The surface this antibody covered ran from a pair of loops and the start of one helix across to a second helix, where hydrophobic side chains lay among charged ones. It belonged to a glutaredoxin family protein from Bacillaceae.

Here is the target: MTKITIFTQTGCYPCIVLKHWLQQEKIDFVEKNITEDEQALEEFKELNLEFTPVSYIEHKGVKHQVLGISQKKFSNILSS

And here is the starting Fv: VH: EVQLVESGGGLVQPGGSLRLSCAASGFNLEYHYIHWVRQAPGKGLEWVASITEYNGKTSYADSVKGRFTISADTSKNTAYLQMNSLRAEDTAVYYCAREYALTLAYWGQGTLVTVSS VL: DIQMTQSPSSLSASVGDRVTITCRASQSIRHYLAWYQQKPGKAPKLLIYSAKRLESGVPSRFSGSRSGTDFTLTISSLQPEDFATYYCQQYGRSSLTFGQGTKVEIK

Every structure and outcome I will describe was computed, and none was tested experimentally. H: and L: mark the antibody's heavy and light chains, target residues have no prefix, and numbering is sequential along each chain.

At the outset, CDR-H1 lay against E50 and F51, CDR-H2 met P14, and CDR-H3 reached I34, L41 and F44. The light chain supplied salt bridges to E36, E38, E42 and K45. A script chose the mutations, and each variant was compared with the current lead.

Next to the starting design, H:H32Q was predicted to bind better. In CDR-H1, the histidine had rested against E50 and F51, whereas glutamine hydrogen-bonded to the E50 backbone, perhaps because its flexible amide could find the right angle. Nearby, H:Y31 gained contacts with P14 and G68, and H:Y54 with Y13. This became the current lead.

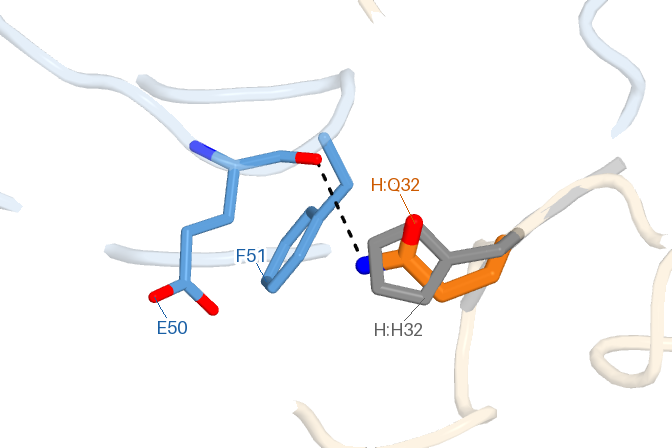
H:H32Q beside E50 and F51, with the old side chain gray, the new one orange and target residues blue. Only one of the repeated predictions is pictured each time, with dashes for its possible hydrogen bonds; the text counts only contacts that most of the models share.

The model suggested that H:L102I greatly hindered recognition. This CDR-H3 leucine had nestled against Q9, I34 and T35, and with isoleucine no reliable binding arrangement emerged. The two are similarly hydrophobic, so branching closer to the backbone may have spoiled the fit.

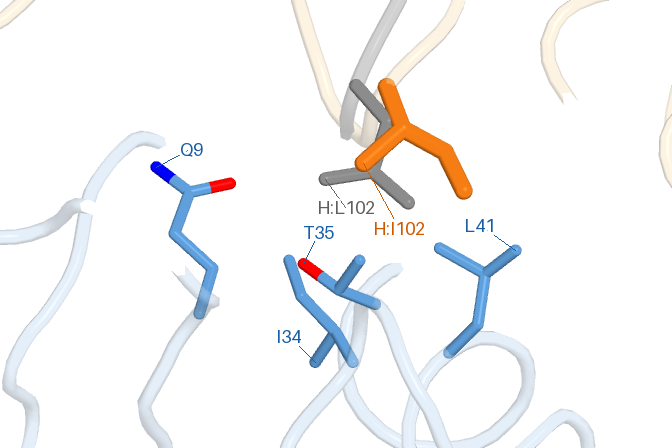
H:L102I with Q9, I34, T35 and L41.

H:N55D, in CDR-H2, was probably a neutral change. Aspartate leaned on Y13 just as asparagine had, suggesting that this contact tolerated a charge if the shape stayed similar. Elsewhere, H:L102 lost touch with T35. The lead stayed as it was.

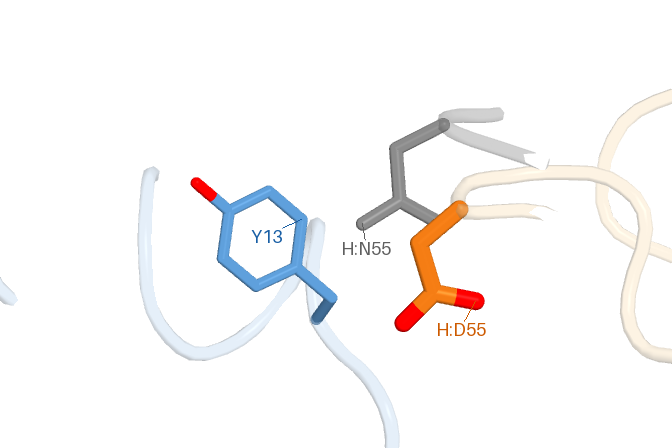
H:N55D next to Y13.

With L:Y32H, the predicted affinity exceeded that of the current lead. In CDR-L1, histidine kept the tyrosine's hydrogen bond to the T35 backbone but gave up its packing on that residue, and L:R53 lost its salt bridge to E38. A smaller ring may have made the bond more comfortably, though the contacts alone did not explain the gain. The mutation was carried forward.

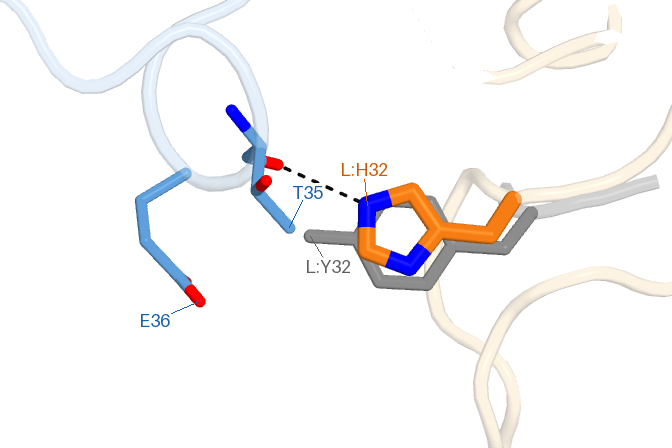
L:Y32H with T35 and E36.

For H:Y100L+H:L102K, the computed verdict was a large loss. In CDR-H3, the tyrosine had touched F44 and E50 and hydrogen-bonded to the backbone of target L49, while the leucine had met Q9, I34, T35 and L41. The variant could not be placed with confidence. Removing the tyrosine or bringing a charge into a hydrophobic patch could each have been responsible.

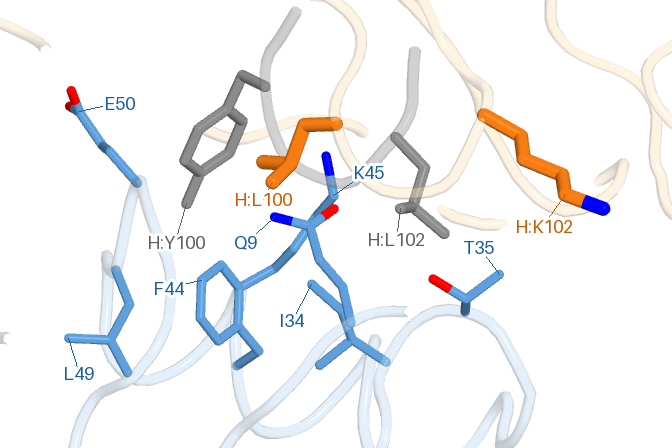
H:Y100L+H:L102K with target residues including I34, T35, F44 and L49.

The complex bearing H:T52H+H:N55D was predicted to be tighter than the current lead's. In CDR-H2, threonine had made no lasting contact, but histidine reached P14, and aspartate preserved the contact with Y13. H:Y33 lost a hydrogen bond to the G11 backbone, and H:Y100 its packing on E50. Since H:N55D had been neutral earlier, a ring lying against proline was a plausible explanation, although H:T52H was never tried alone. Both mutations joined the lead.

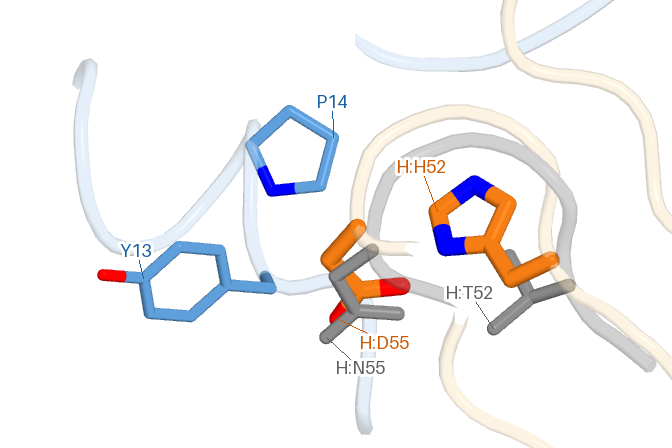
H:T52H+H:N55D beside Y13 and P14.

Compared with that lead, the double reversion H:Q32H+L:H32Y was predicted to bind far worse. The light-chain tyrosine kept the backbone bond to T35 and packed there again, but the heavy-chain histidine merely rested on E50, without the hydrogen bond. H:Y31 also came away from P14, F51 and P53. New links from H:K57 to the G11 backbone and from H:R98 to E50 apparently did not compensate.

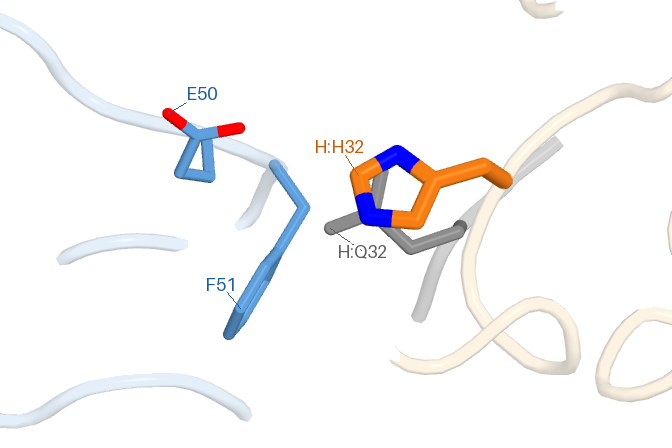
H:Q32H with E50 and F51.

The calculations suggested that H:D55Q severely impaired recognition. The longer side chain left Y13 for C12 and P14, and although H:K57 bonded to the G11 backbone, H:Y31 lost P14, P53 and G68. Because asparagine and aspartate had been interchangeable, I would suspect the added length before the lost charge.

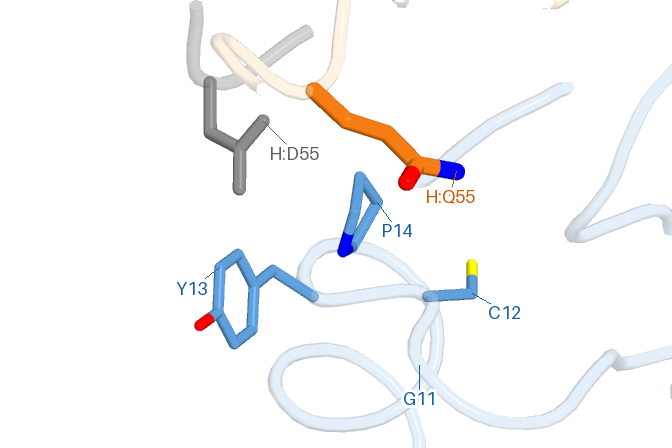
H:D55Q among G11, C12, Y13 and P14.

L:R30Q came out as probably neutral. The CDR-L1 arginine had formed a salt bridge with E36, which glutamine only grazed. That pair may have been worth little, as often happens where water competes for both charges. The lead kept its arginine.

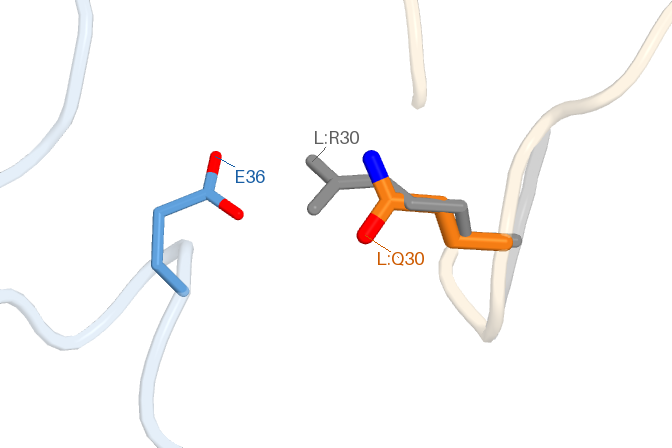
L:R30Q next to E36.

With H:Q32H alone, the modelled affinity trailed that of the current lead. Packing on E50 and F51 replaced the backbone hydrogen bond, and H:Y31 lost P14, P53 and G68, while H:D55, H:K57 and H:R98 gained contacts. Glutamine therefore seemed to help seat the neighboring tyrosine. The loss was smaller than with the double reversion, implying that L:H32 had mattered there too.

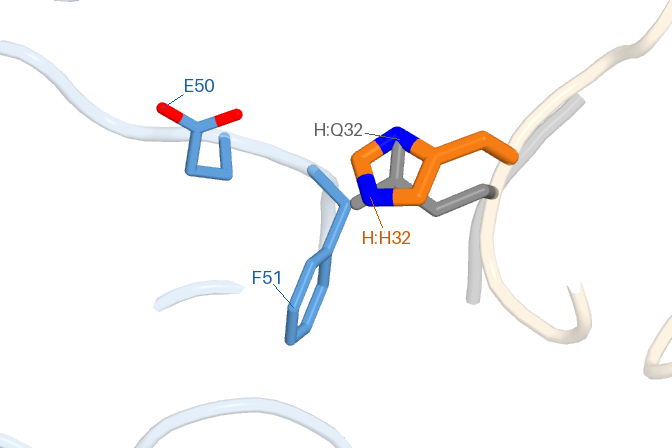
H:Q32H beside E50 and F51.

For H:E30Y, the model's verdict was neutral. Glutamate and tyrosine both only brushed F51, so this CDR-H1 position probably lay too near the rim for either a charge or a ring to count. The mutation was not kept.

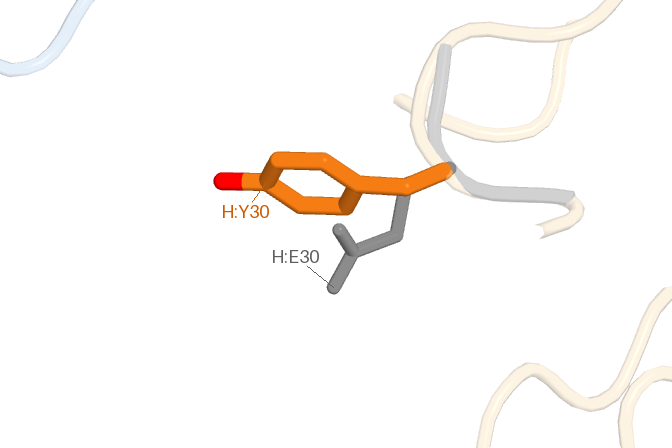
H:E30Y, with no target residue close enough to be drawn.

The complex with H:L102R was expected to be much looser than the current lead's. Arginine touched T35 and hydrogen-bonded to it, but abandoned the leucine's contacts with Q9, I34 and L41. A polar bond seemed a poor exchange for covering that largely hydrophobic patch.

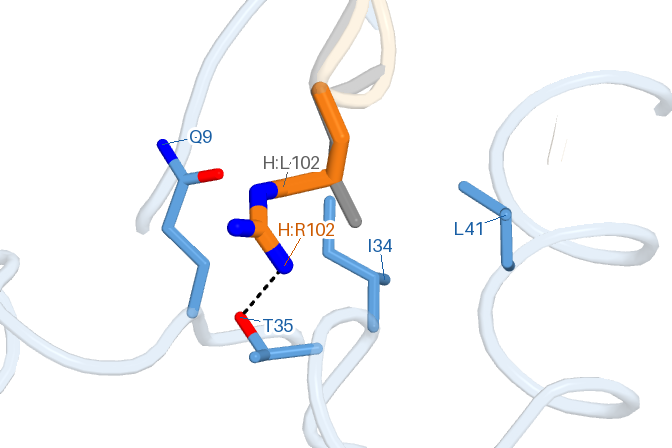
H:L102R with Q9, I34, T35 and L41.

Set beside the current lead, L:R30K was predicted to bind about equally well, and it was not adopted. Lysine preserved the arginine's salt bridge with E36. Since glutamine had done as well without that bridge, the position appeared to be forgiving.

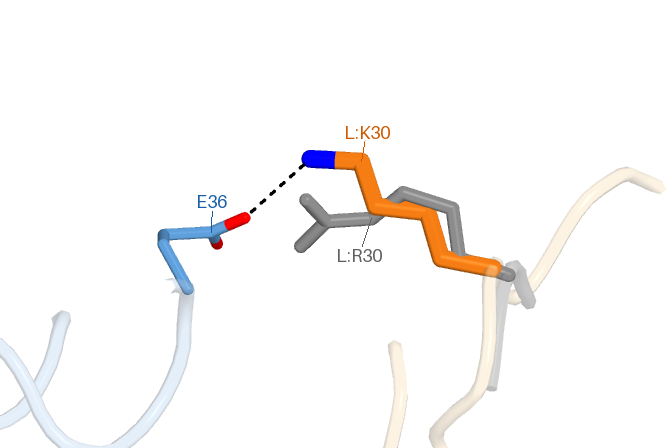
L:R30K next to E36.

Our model indicated that H:L102G sharply weakened recognition. With no side chain, the residue scarcely reached Q9 and left I34, T35 and L41 altogether. Its neighbor H:A101 lost F44 and K45, though H:R98 and H:Y100 picked up contacts. Glycine may have both left a gap and slackened the loop.

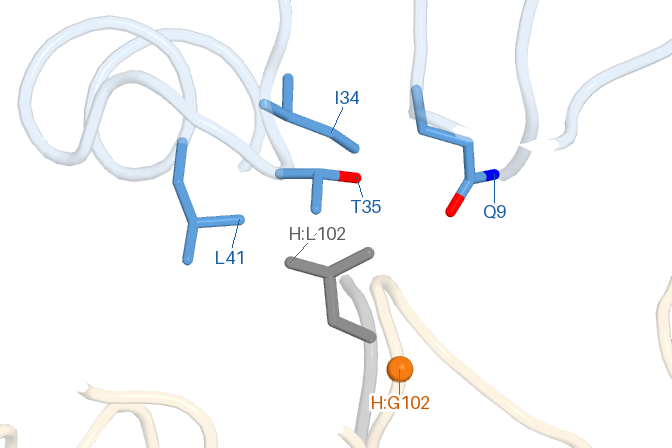
H:L102G with Q9, I34, T35 and L41.

H:Y31W+H:Y33W was, by prediction, probably a worse binder. In CDR-H1, H:W31 still lay against P14, F51 and G68, but lost P53 and touched I69 without the tyrosine's backbone hydrogen bond. H:W33 only skimmed Q9 and G11, where tyrosine had packed against Q9. Between them, H:Q32 lost its bond to E50. The bulkier rings may have displaced the loop, but their effects could not be separated.

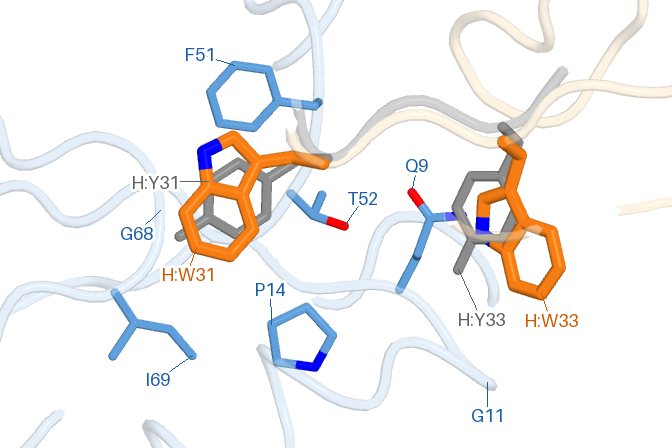
H:Y31W+H:Y33W with target residues including Q9, P14, F51 and I69.

The computed affinity with H:L102F fell far below that of the current lead. Where leucine had fitted against Q9, I34, T35 and L41, phenylalanine gave no trustworthy structure to inspect. Hydrophobicity was evidently insufficient, and the rigid ring may have been too large.

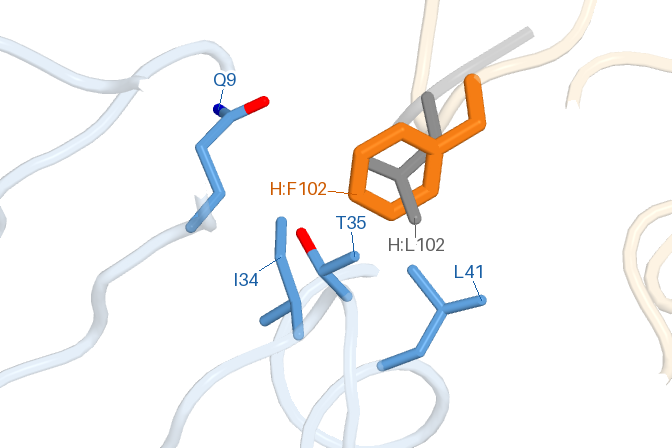
H:L102F with Q9, I34, T35 and L41.

For L:S50K+L:R53I, in CDR-L2, the predicted verdict was a heavy loss. Serine had sat lightly by E38 and L41, and lysine skirted the stretch from I34 to L41 without a firm contact. Isoleucine rested on E38 but could not replace the arginine's salt bridges to E38 and E42, and H:L102 lost L41. Crowding, lost charge pairing or both could have been the cause.

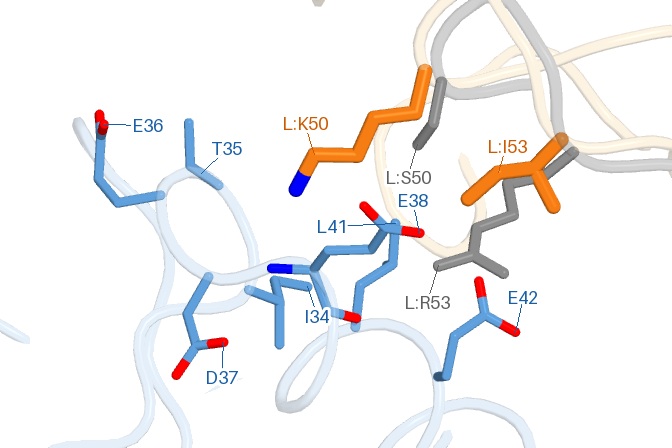
L:S50K+L:R53I with target residues including I34, E38, L41 and E42.

The complex carrying H:A101P was modelled as far looser than the current lead's. Proline retained the alanine's contacts with F44 and K45 and added L41, while H:Y100 gained packing on target L49 and E50. The contacts thus did not explain the loss. Proline restricts the backbone and removes its amide hydrogen, either of which might have strained CDR-H3.

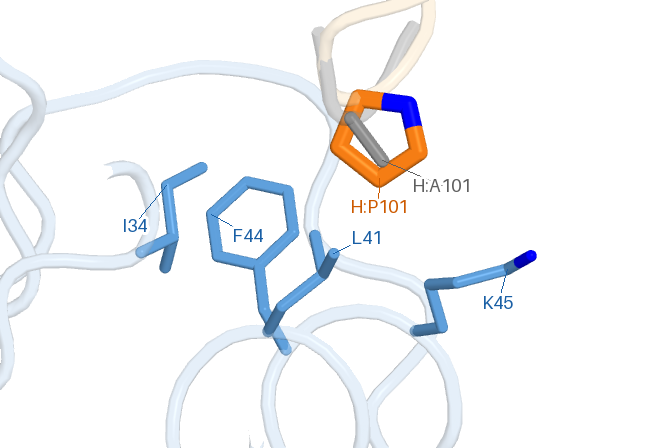
H:A101P with I34, L41, F44 and K45.

The best design overall therefore carried H:H32Q+H:T52H+H:N55D+L:Y32H. It was predicted to bind far better than the starting antibody, and its interface was modelled with confidence.

Here is its sequence: VH: EVQLVESGGGLVQPGGSLRLSCAASGFNLEYQYIHWVRQAPGKGLEWVASIHEYDGKTSYADSVKGRFTISADTSKNTAYLQMNSLRAEDTAVYYCAREYALTLAYWGQGTLVTVSS VL: DIQMTQSPSSLSASVGDRVTITCRASQSIRHHLAWYQQKPGKAPKLLIYSAKRLESGVPSRFSGSRSGTDFTLTISSLQPEDFATYYCQQYGRSSLTFGQGTKVEIK

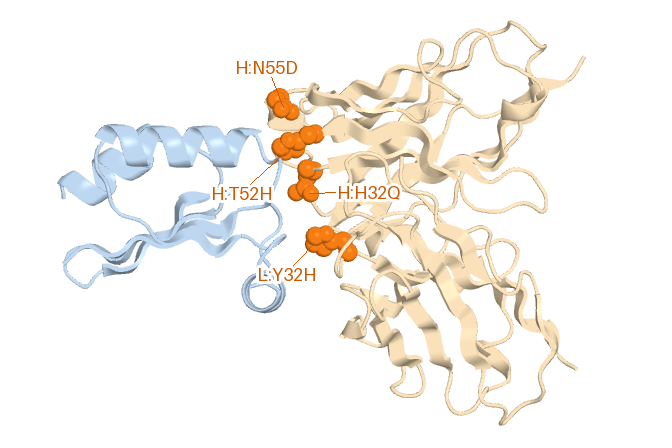
The whole final complex, with the target pale blue, the binder pale orange and the side chains that differ from the start as orange spheres.

So what did this target want from a binder? Most clearly, the predictions favored leucine at H:102, against Q9, I34, T35 and L41. Beside it, H:Y100 and the small H:A101 covered F44. They also favored side chains that hydrogen-bonded to the target's backbone: H:Q32 to E50, the compact L:H32 to T35, and H:Y31 to I69, with its ring spread over P14, F51, P53 and G68. Around Y13 and P14, the preferred combination was histidine at H:52 with a short polar residue at H:55. Along the charged helix, the best design retained L:R53 opposite E38 and E42, together with L:Y49 and L:E55 by K45, although none of these was probed alone.

H:30 and L:30 tolerated the substitutions tried. The predictions argued against isoleucine, phenylalanine, glycine or a positive charge at H:102, proline at H:101, the longer glutamine at H:55 and histidine at H:32. They also disfavored the paired tryptophans in CDR-H1 and the lysine and isoleucine pair in CDR-L2. On this surface, the model appeared to value a side chain of the right shape above added bulk or extra contacts.